# Mutating a minibinder against a DUF1851 domain-containing protein

The target is a DUF1851 domain-containing protein from Pseudomonadota.

Target sequence: MSTVDEINQSWGWVGLTAVEVLGENDFGNLIIRDEDGRYWRLCPQELRCEPVAGDQDEFDKLSYNQQFLHGWYMTELVTLAREKLGPLASGRKYCMTVPGVLGGEYGEDNLATAPLLDLIRFSGEGAQQFLGLD

Starting binder sequence: MKTSLEKGLEYYREVLDDFNKGYRENLEKVKKEFGEDNEEVIKEFKKESRKEKVELQRKLYKEILSKQ

Structure prediction before any mutation:
């Protein structure tokens, strides 16, 4: 199953129809372009997938924004994860064992690795459950 | 036979489906007992149920991802 296919199966309920993944960070965050030309960020550790730009011009501006880039690279947490867990094996990403919206802390005692496709799936199911109590 | 992670994700879904079904049934009981327009009682029931669901999700995430 492709990354795009997994995104659509696991996160399509937010209104996303993904056509392309433009970037991945070491925590499995994804920049995704949808069929309507909108740009999304999938954020597994916060159980969130939200639009970040409505078209390419907006995304180009966002891609030069230093606050966005700092939040995207997650250098401090990646450094901590690499020290505790070692470098990533092929197809795997770092993750938080308990996502932040469920009370998980950003720190060394809440880190693991998992296959990217499983992270996409589990975060989508988790996000749907987190939001769906009403 | 499915992998450990695949079994974990199926278990997650089953547990949460059971929780959600119980929530819907109990919400209907609360509405019948106290009235559908009793906003304070319904709000408090939903608040407690959300707290329980979040704690359940926390436990499941720990159980499933700590094995990876």
């Amino acid at each position: 199953m492709s990354t795009v296919d997994e995104i659509n199966q696991s996160w399509g309920w937010v209104g996303l129809t993904a056509v392309e993944v433009l970037g991945e960070n070491d925590f499995g965050n994804l920049i995704i372009r949808d069929e309507d030309g909108r740009y999304w960020r999938l954020c597994p550790q916060e159980l969130r997938c939200e639009p970040v730009a409505g078209d390419q011009d907006e995304f180009d501006k966002l891609s030069y924004n230093q606050q966005f880039l700092h939040g995207w690279y997650m250098t401090e947490l990646v450094t901590l994860a690499r020290e505790k867990l070692g470098p990533l094996a092929s197809g795997r990403k770092y993750c938080m064992t308990v996502p932040g919206v469920l009370g998980g802390e950003y720190g060394e005692d809440n880190l693991a690795t998992a296959p990217l496709l499983d992270l996409i799936r589990f975060s989508g199911e988790g996000a749907q459950q987190f939001l769906g109590l009403d | 036979m499915k992998t450990s992670l695949e079994k974990g994700l199926e278990y997650y879904r089953e547990v949460l489906d059971d929780f959600n079904k119980g929530y819907r049934e109990n919400l209907e009981k609360v509405k019948k007992e106290f009235g559908e327009d009793n906003e304070e009682v319904i709000k408090e029931f939903k608040k407690e149920s959300r707290k329980e669901k979040v704690e359940l999700q926390r436990k499941l995430y720990k159980e499933i991802l700590s094995k990876q």

All structures and binding effects described here are computed, and none has been measured.

Variant 1. Arg50Leu replaces an arginine in the binder's second helix that hydrogen-bonds to the backbone of target Phe130 and rests against Phe130 and Leu133. The mutation is expected to reduce affinity, so the starting design remains the baseline. Leucine keeps only the Leu133 contact. Binder Lys53 gains a hydrogen bond to the backbone of target Gly132, but this apparently cannot make up for losing the hold on Phe130.

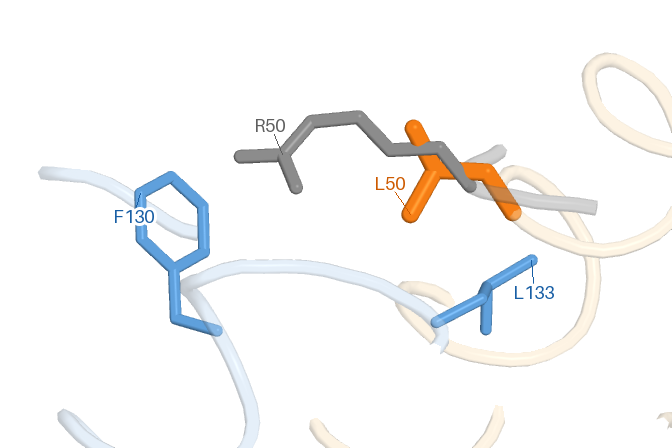
Arg50Leu beside target Phe130 and Leu133, with the old side chain in gray, the new one in orange and target residues in blue. These views use one predicted model apiece and draw its polar contacts as dashes; the description keeps to bonds found in a majority of the models.

Variant 2. Tyr23Arg changes a first-helix tyrosine that lies against target Leu133. Predicted affinity stays about the same, and the mutation is not kept. Arginine forms a salt bridge with target Asp134, while the Leu133 contact disappears, as does some packing on target Phe130 and Leu102 elsewhere. The gain and the losses may cancel.

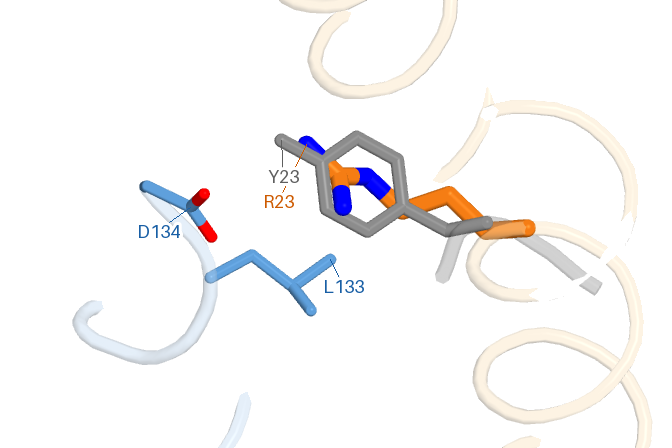
Tyr23Arg with target Leu133 and Asp134.

Variant 3. In the first helix, Arg13Asn replaces the salt-bridge partner of target Glu125. Little change in affinity is expected, and the baseline stands. The shorter, neutral asparagine hardly reaches Glu125, which suggests that this charge pair contributes little, as is common when water competes for both partners.

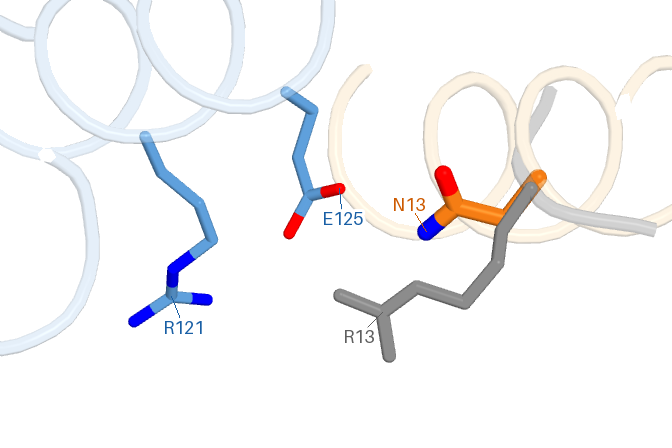
Arg13Asn with target Arg121 and Glu125.

Variant 4. Arg50Gln puts a neutral amide in place of the arginine that contacts target Phe130 and Leu133. This is expected to enhance affinity, and the variant becomes the baseline. Glutamine keeps the hydrogen bond to the Phe130 backbone, adds one to the Leu133 backbone and sits against target Gly132. Its length and polar tip probably suit the backbone groups available where the target's last helix gives way to a loop.

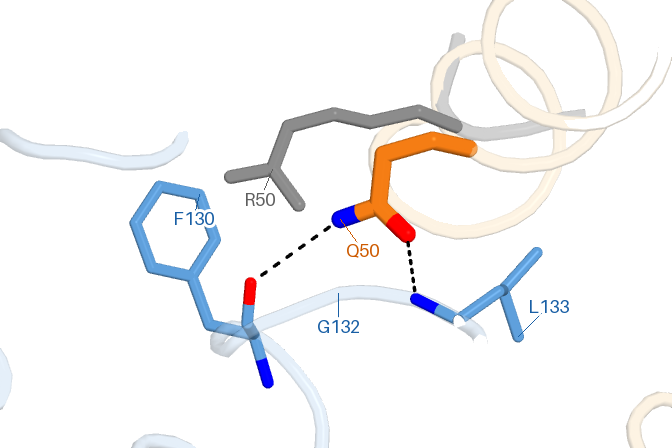
Arg50Gln with target Phe130, Gly132 and Leu133.

Variant 5. Near the end of the second helix, Leu65Ile alters a leucine that touches target Thr97 and Phe122. The swap is expected to reduce affinity and is dropped. Isoleucine touches the same residues, so the contacts do not explain the result. Its branch close to the backbone may fit this helical position less well.

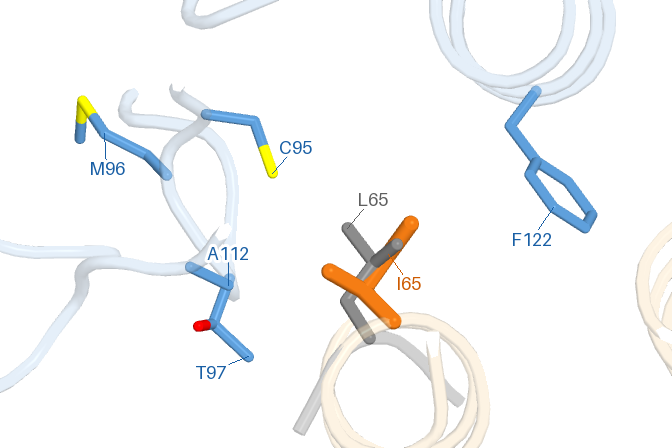
Leu65Ile among target Cys95, Met96, Thr97, Ala112 and Phe122.

Variant 6. Ser49Met lengthens a second-helix residue that only grazes target Leu133. Affinity is predicted to be essentially unchanged, so serine stays. Methionine also does no more than brush Leu133, and its extra hydrophobic surface seems to find nothing to cover.

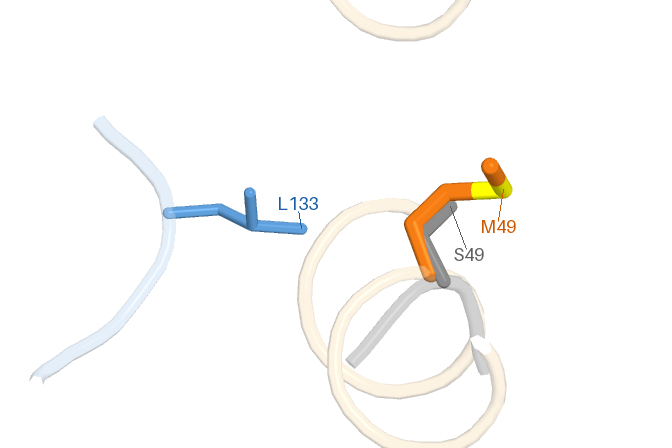
Ser49Met near target Leu133.

Variant 7. Leu16His replaces a first-helix leucine that leans on target Gln129. Reduced affinity is expected, and leucine is retained. Histidine still meets Gln129, and binder Gln57 gains contact with target Phe130, but binder Lys53 loses its hydrogen bond to the Gln129 backbone. The rigid, polar ring may disturb the arrangement around this target glutamine.

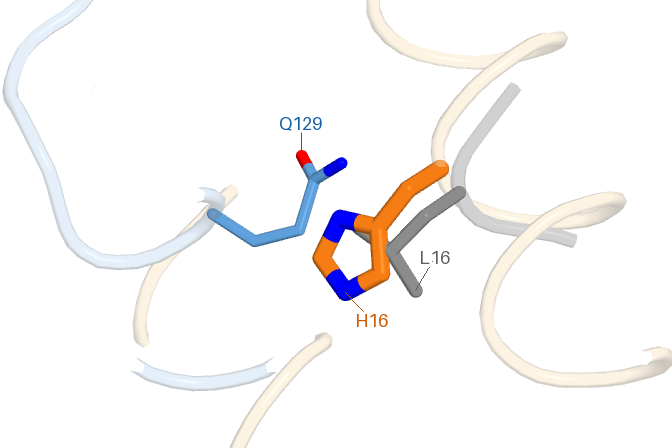
Leu16His beside target Gln129.

Variant 8. Gln50Val substitutes a small, branched side chain for the glutamine that bonds to the backbone of target Phe130 and Leu133. The mutation is expected to reduce affinity sharply and is discarded. Valine merely touches Leu133, and binder Tyr23 loses a hydrogen bond to the backbone of target Asp134. The missing polar contacts are the likely cause, perhaps compounded by valine's short reach and low preference for helices.

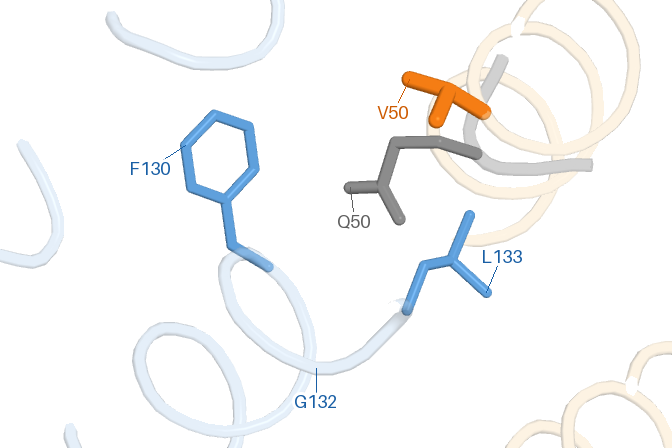
Gln50Val with target Phe130, Gly132 and Leu133.

Variant 9. Lys53Tyr changes a second-helix lysine that hydrogen-bonds to both the side chain and backbone of target Gln129 and lies along Gln129 and Leu133. The prediction is reduced affinity, so lysine stays. Tyrosine preserves those bonds and packs against target Gly132 and Leu133. Despite some new contacts elsewhere, binder Asn20 loses its bond to Gln129, and binder Tyr23 its bond to the target's Asp134 backbone. The bulky ring may displace these neighbors.

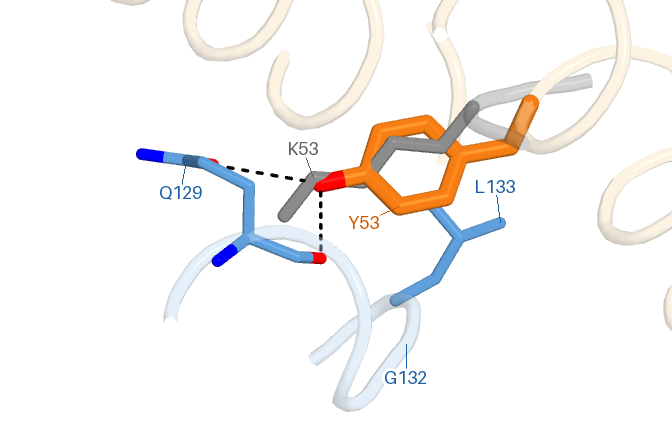
Lys53Tyr with target Gln129, Gly132 and Leu133.

Variant 10. Leu16Met gives the binder an unbranched side chain where leucine rests on target Gln129. No appreciable shift in affinity is expected, and the baseline holds. Methionine maintains the contact, while binder Gln50 picks up packing against target Leu133. Compared with histidine, a flexible, nonpolar residue appears to be an adequate substitute here.

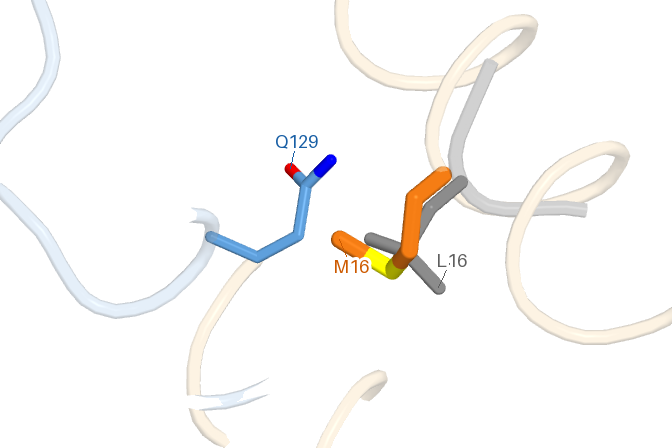
Leu16Met beside target Gln129.

Variant 11. Tyr61Ser removes a second-helix ring that contacts target Pro99, Leu102, Phe122 and Gly126 and hydrogen-bonds to the Phe122 backbone. The change is expected to enhance affinity, and it joins Arg50Gln in the baseline. Serine bonds to the backbone of target Thr97, and binder Lys62 gains a backbone-to-backbone hydrogen bond with that same residue. A smaller side chain plausibly lets the helix and this target loop draw together, outweighing the lost packing.

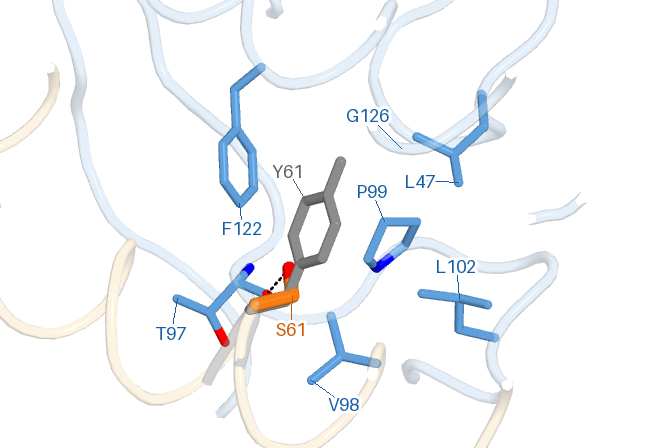
Tyr61Ser among target Leu47, Thr97, Val98, Pro99, Leu102, Phe122 and Gly126.

Variant 12. Gln50Leu exchanges the amide bonded to the backbone of target Phe130 and Leu133 for a hydrocarbon of similar size. This is expected to reduce affinity, and glutamine remains. Leucine contacts only Leu133. Binder Tyr23 also loses its bond to the target's Asp134 backbone, and binder Gln57 its contact with target Leu102. As in variants 1 and 8, nonpolar contact seems a poor replacement for hydrogen bonding at this position.

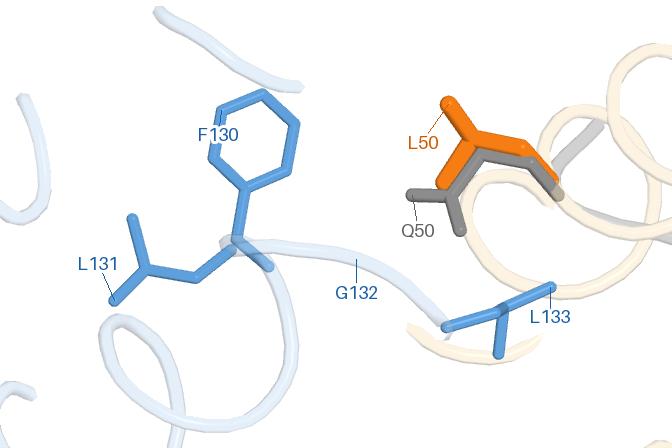
Gln50Leu with target Phe130, Leu131, Gly132 and Leu133.

Variant 13. Leu65Phe enlarges the leucine that now sits against target Cys95, Thr97 and Phe122. Expected affinity is about level with the baseline, and the mutation is not carried forward. Phenylalanine has the same partners, but the backbone bond between binder Lys62 and target Thr97 is lost. Any benefit from the larger ring may be offset by that loss.

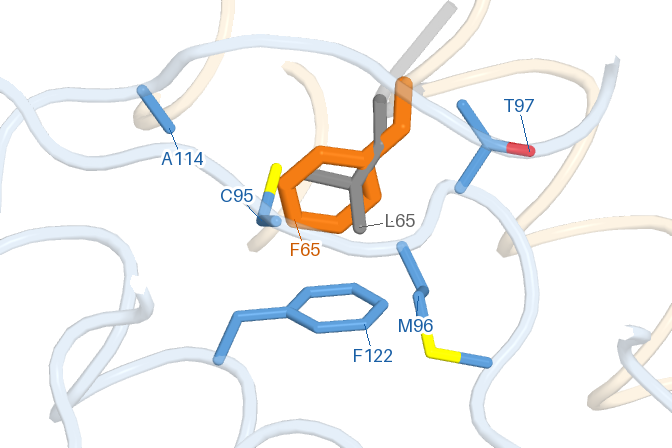
Leu65Phe among target Cys95, Met96, Thr97, Ala114 and Phe122.

Variant 14. Gln57Leu replaces a second-helix glutamine that touches target Leu102 and Gln129 and bonds to the backbone of target Gly126. The modelled affinity hardly moves, leaving the baseline in place. Leucine gives up the hydrogen bond, keeps the packing and reaches target Phe130. With hydrophobic neighbors on hand, the new contact may compensate for the polar one.

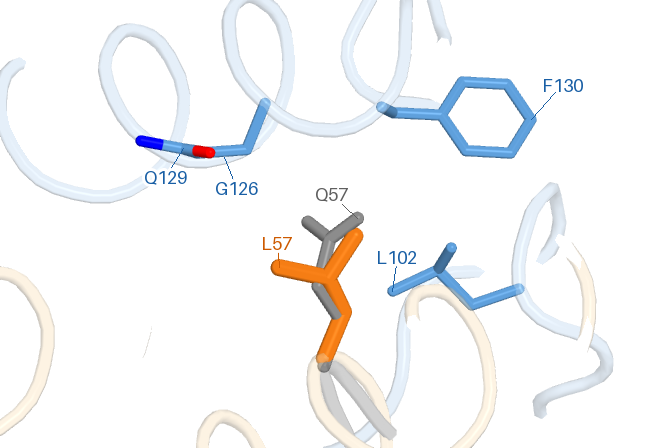
Gln57Leu with target Leu102, Gly126, Gln129 and Phe130.

Variant 15. Val15Gln changes a first-helix valine that has no lasting contact with the target. It is expected to leave affinity much as it is, and valine stays. Glutamine forms no stable contact either, so the position probably lies outside the binding surface.

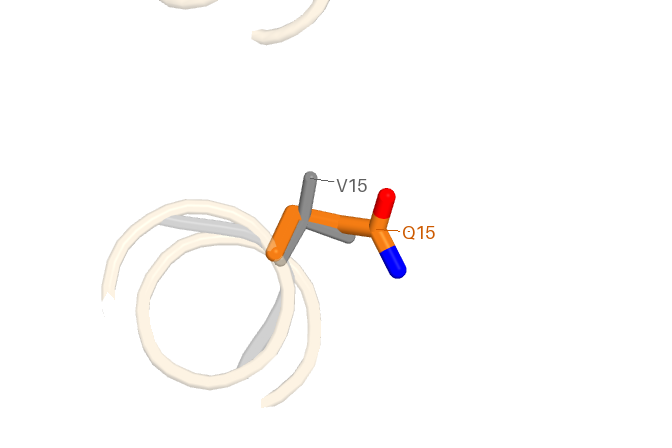
Val15Gln, with no target residue near enough to be drawn.

Variant 16. Val54Ile adds a carbon to a second-helix residue lying against target Phe130. Similar affinity is predicted, and the baseline is unchanged. Isoleucine touches Phe130 without finding a new partner, which may be why the extra bulk brings no benefit. Elsewhere, binder Asp17 comes close to the similarly charged target Glu125.

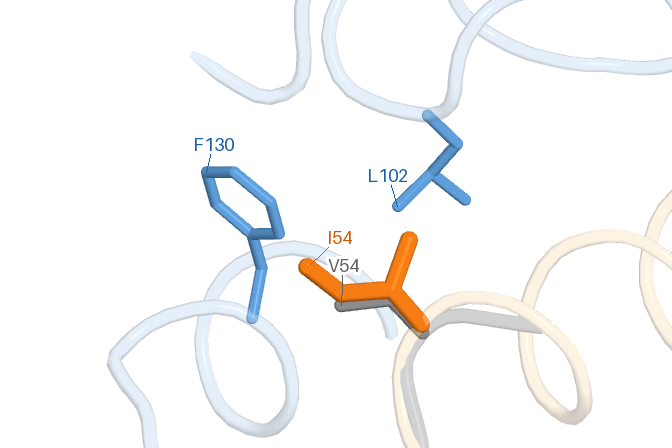
Val54Ile with target Leu102 and Phe130.

The best design overall is variant 11, which carries Arg50Gln + Tyr61Ser. Together these mutations are expected to enhance affinity greatly over the starting design, and the interface is predicted with confidence.

Final binder sequence: MKTSLEKGLEYYREVLDDFNKGYRENLEKVKKEFGEDNEEVIKEFKKESQKEKVELQRKLSKEILSKQ

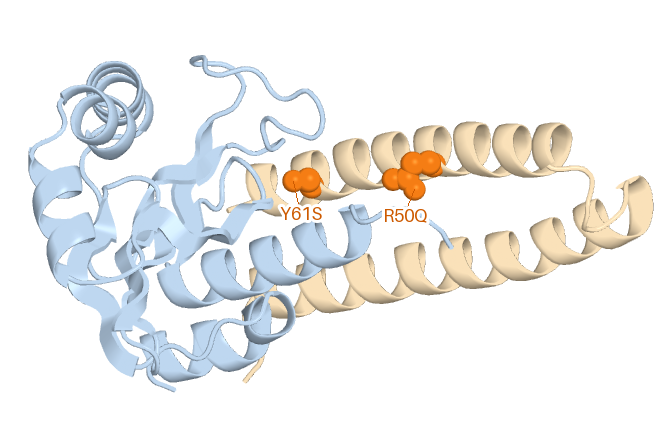
The final complex, with the target in pale blue, the binder in pale orange and the side chains of Arg50Gln + Tyr61Ser as orange spheres.

Against this target, the predictions favor a binder that hydrogen-bonds to the target's backbone in two regions. Near target Phe130 and Leu133, binder position 50 does best with glutamine among the residues tried. At the loop containing target Thr97, binder position 61 does better with a small, polar serine than with tyrosine. Between these regions, binder Leu16, Asn20, Lys53 and Gln57 surround target Gln129. Position 16 accepts leucine or methionine, position 53 favors slender lysine over tyrosine, and position 57 takes glutamine or leucine.

Nonpolar packing completes the modelled interface, with binder Leu9, Tyr12, Ile64 and Leu65 covering target Phe122. Of these, only position 65 is varied, and it accepts leucine or phenylalanine. Binder Arg58, also untested, bonds to the backbone of target Leu102 and Gly103.

The predictions argue against leucine and especially valine at binder position 50, histidine at 16, tyrosine at 53 and isoleucine at 65. The substitutions tried at 13, 15, 23, 49 and 54 make little difference. Overall, they favor well-placed polar side chains that reach the target's backbone over added hydrophobic bulk.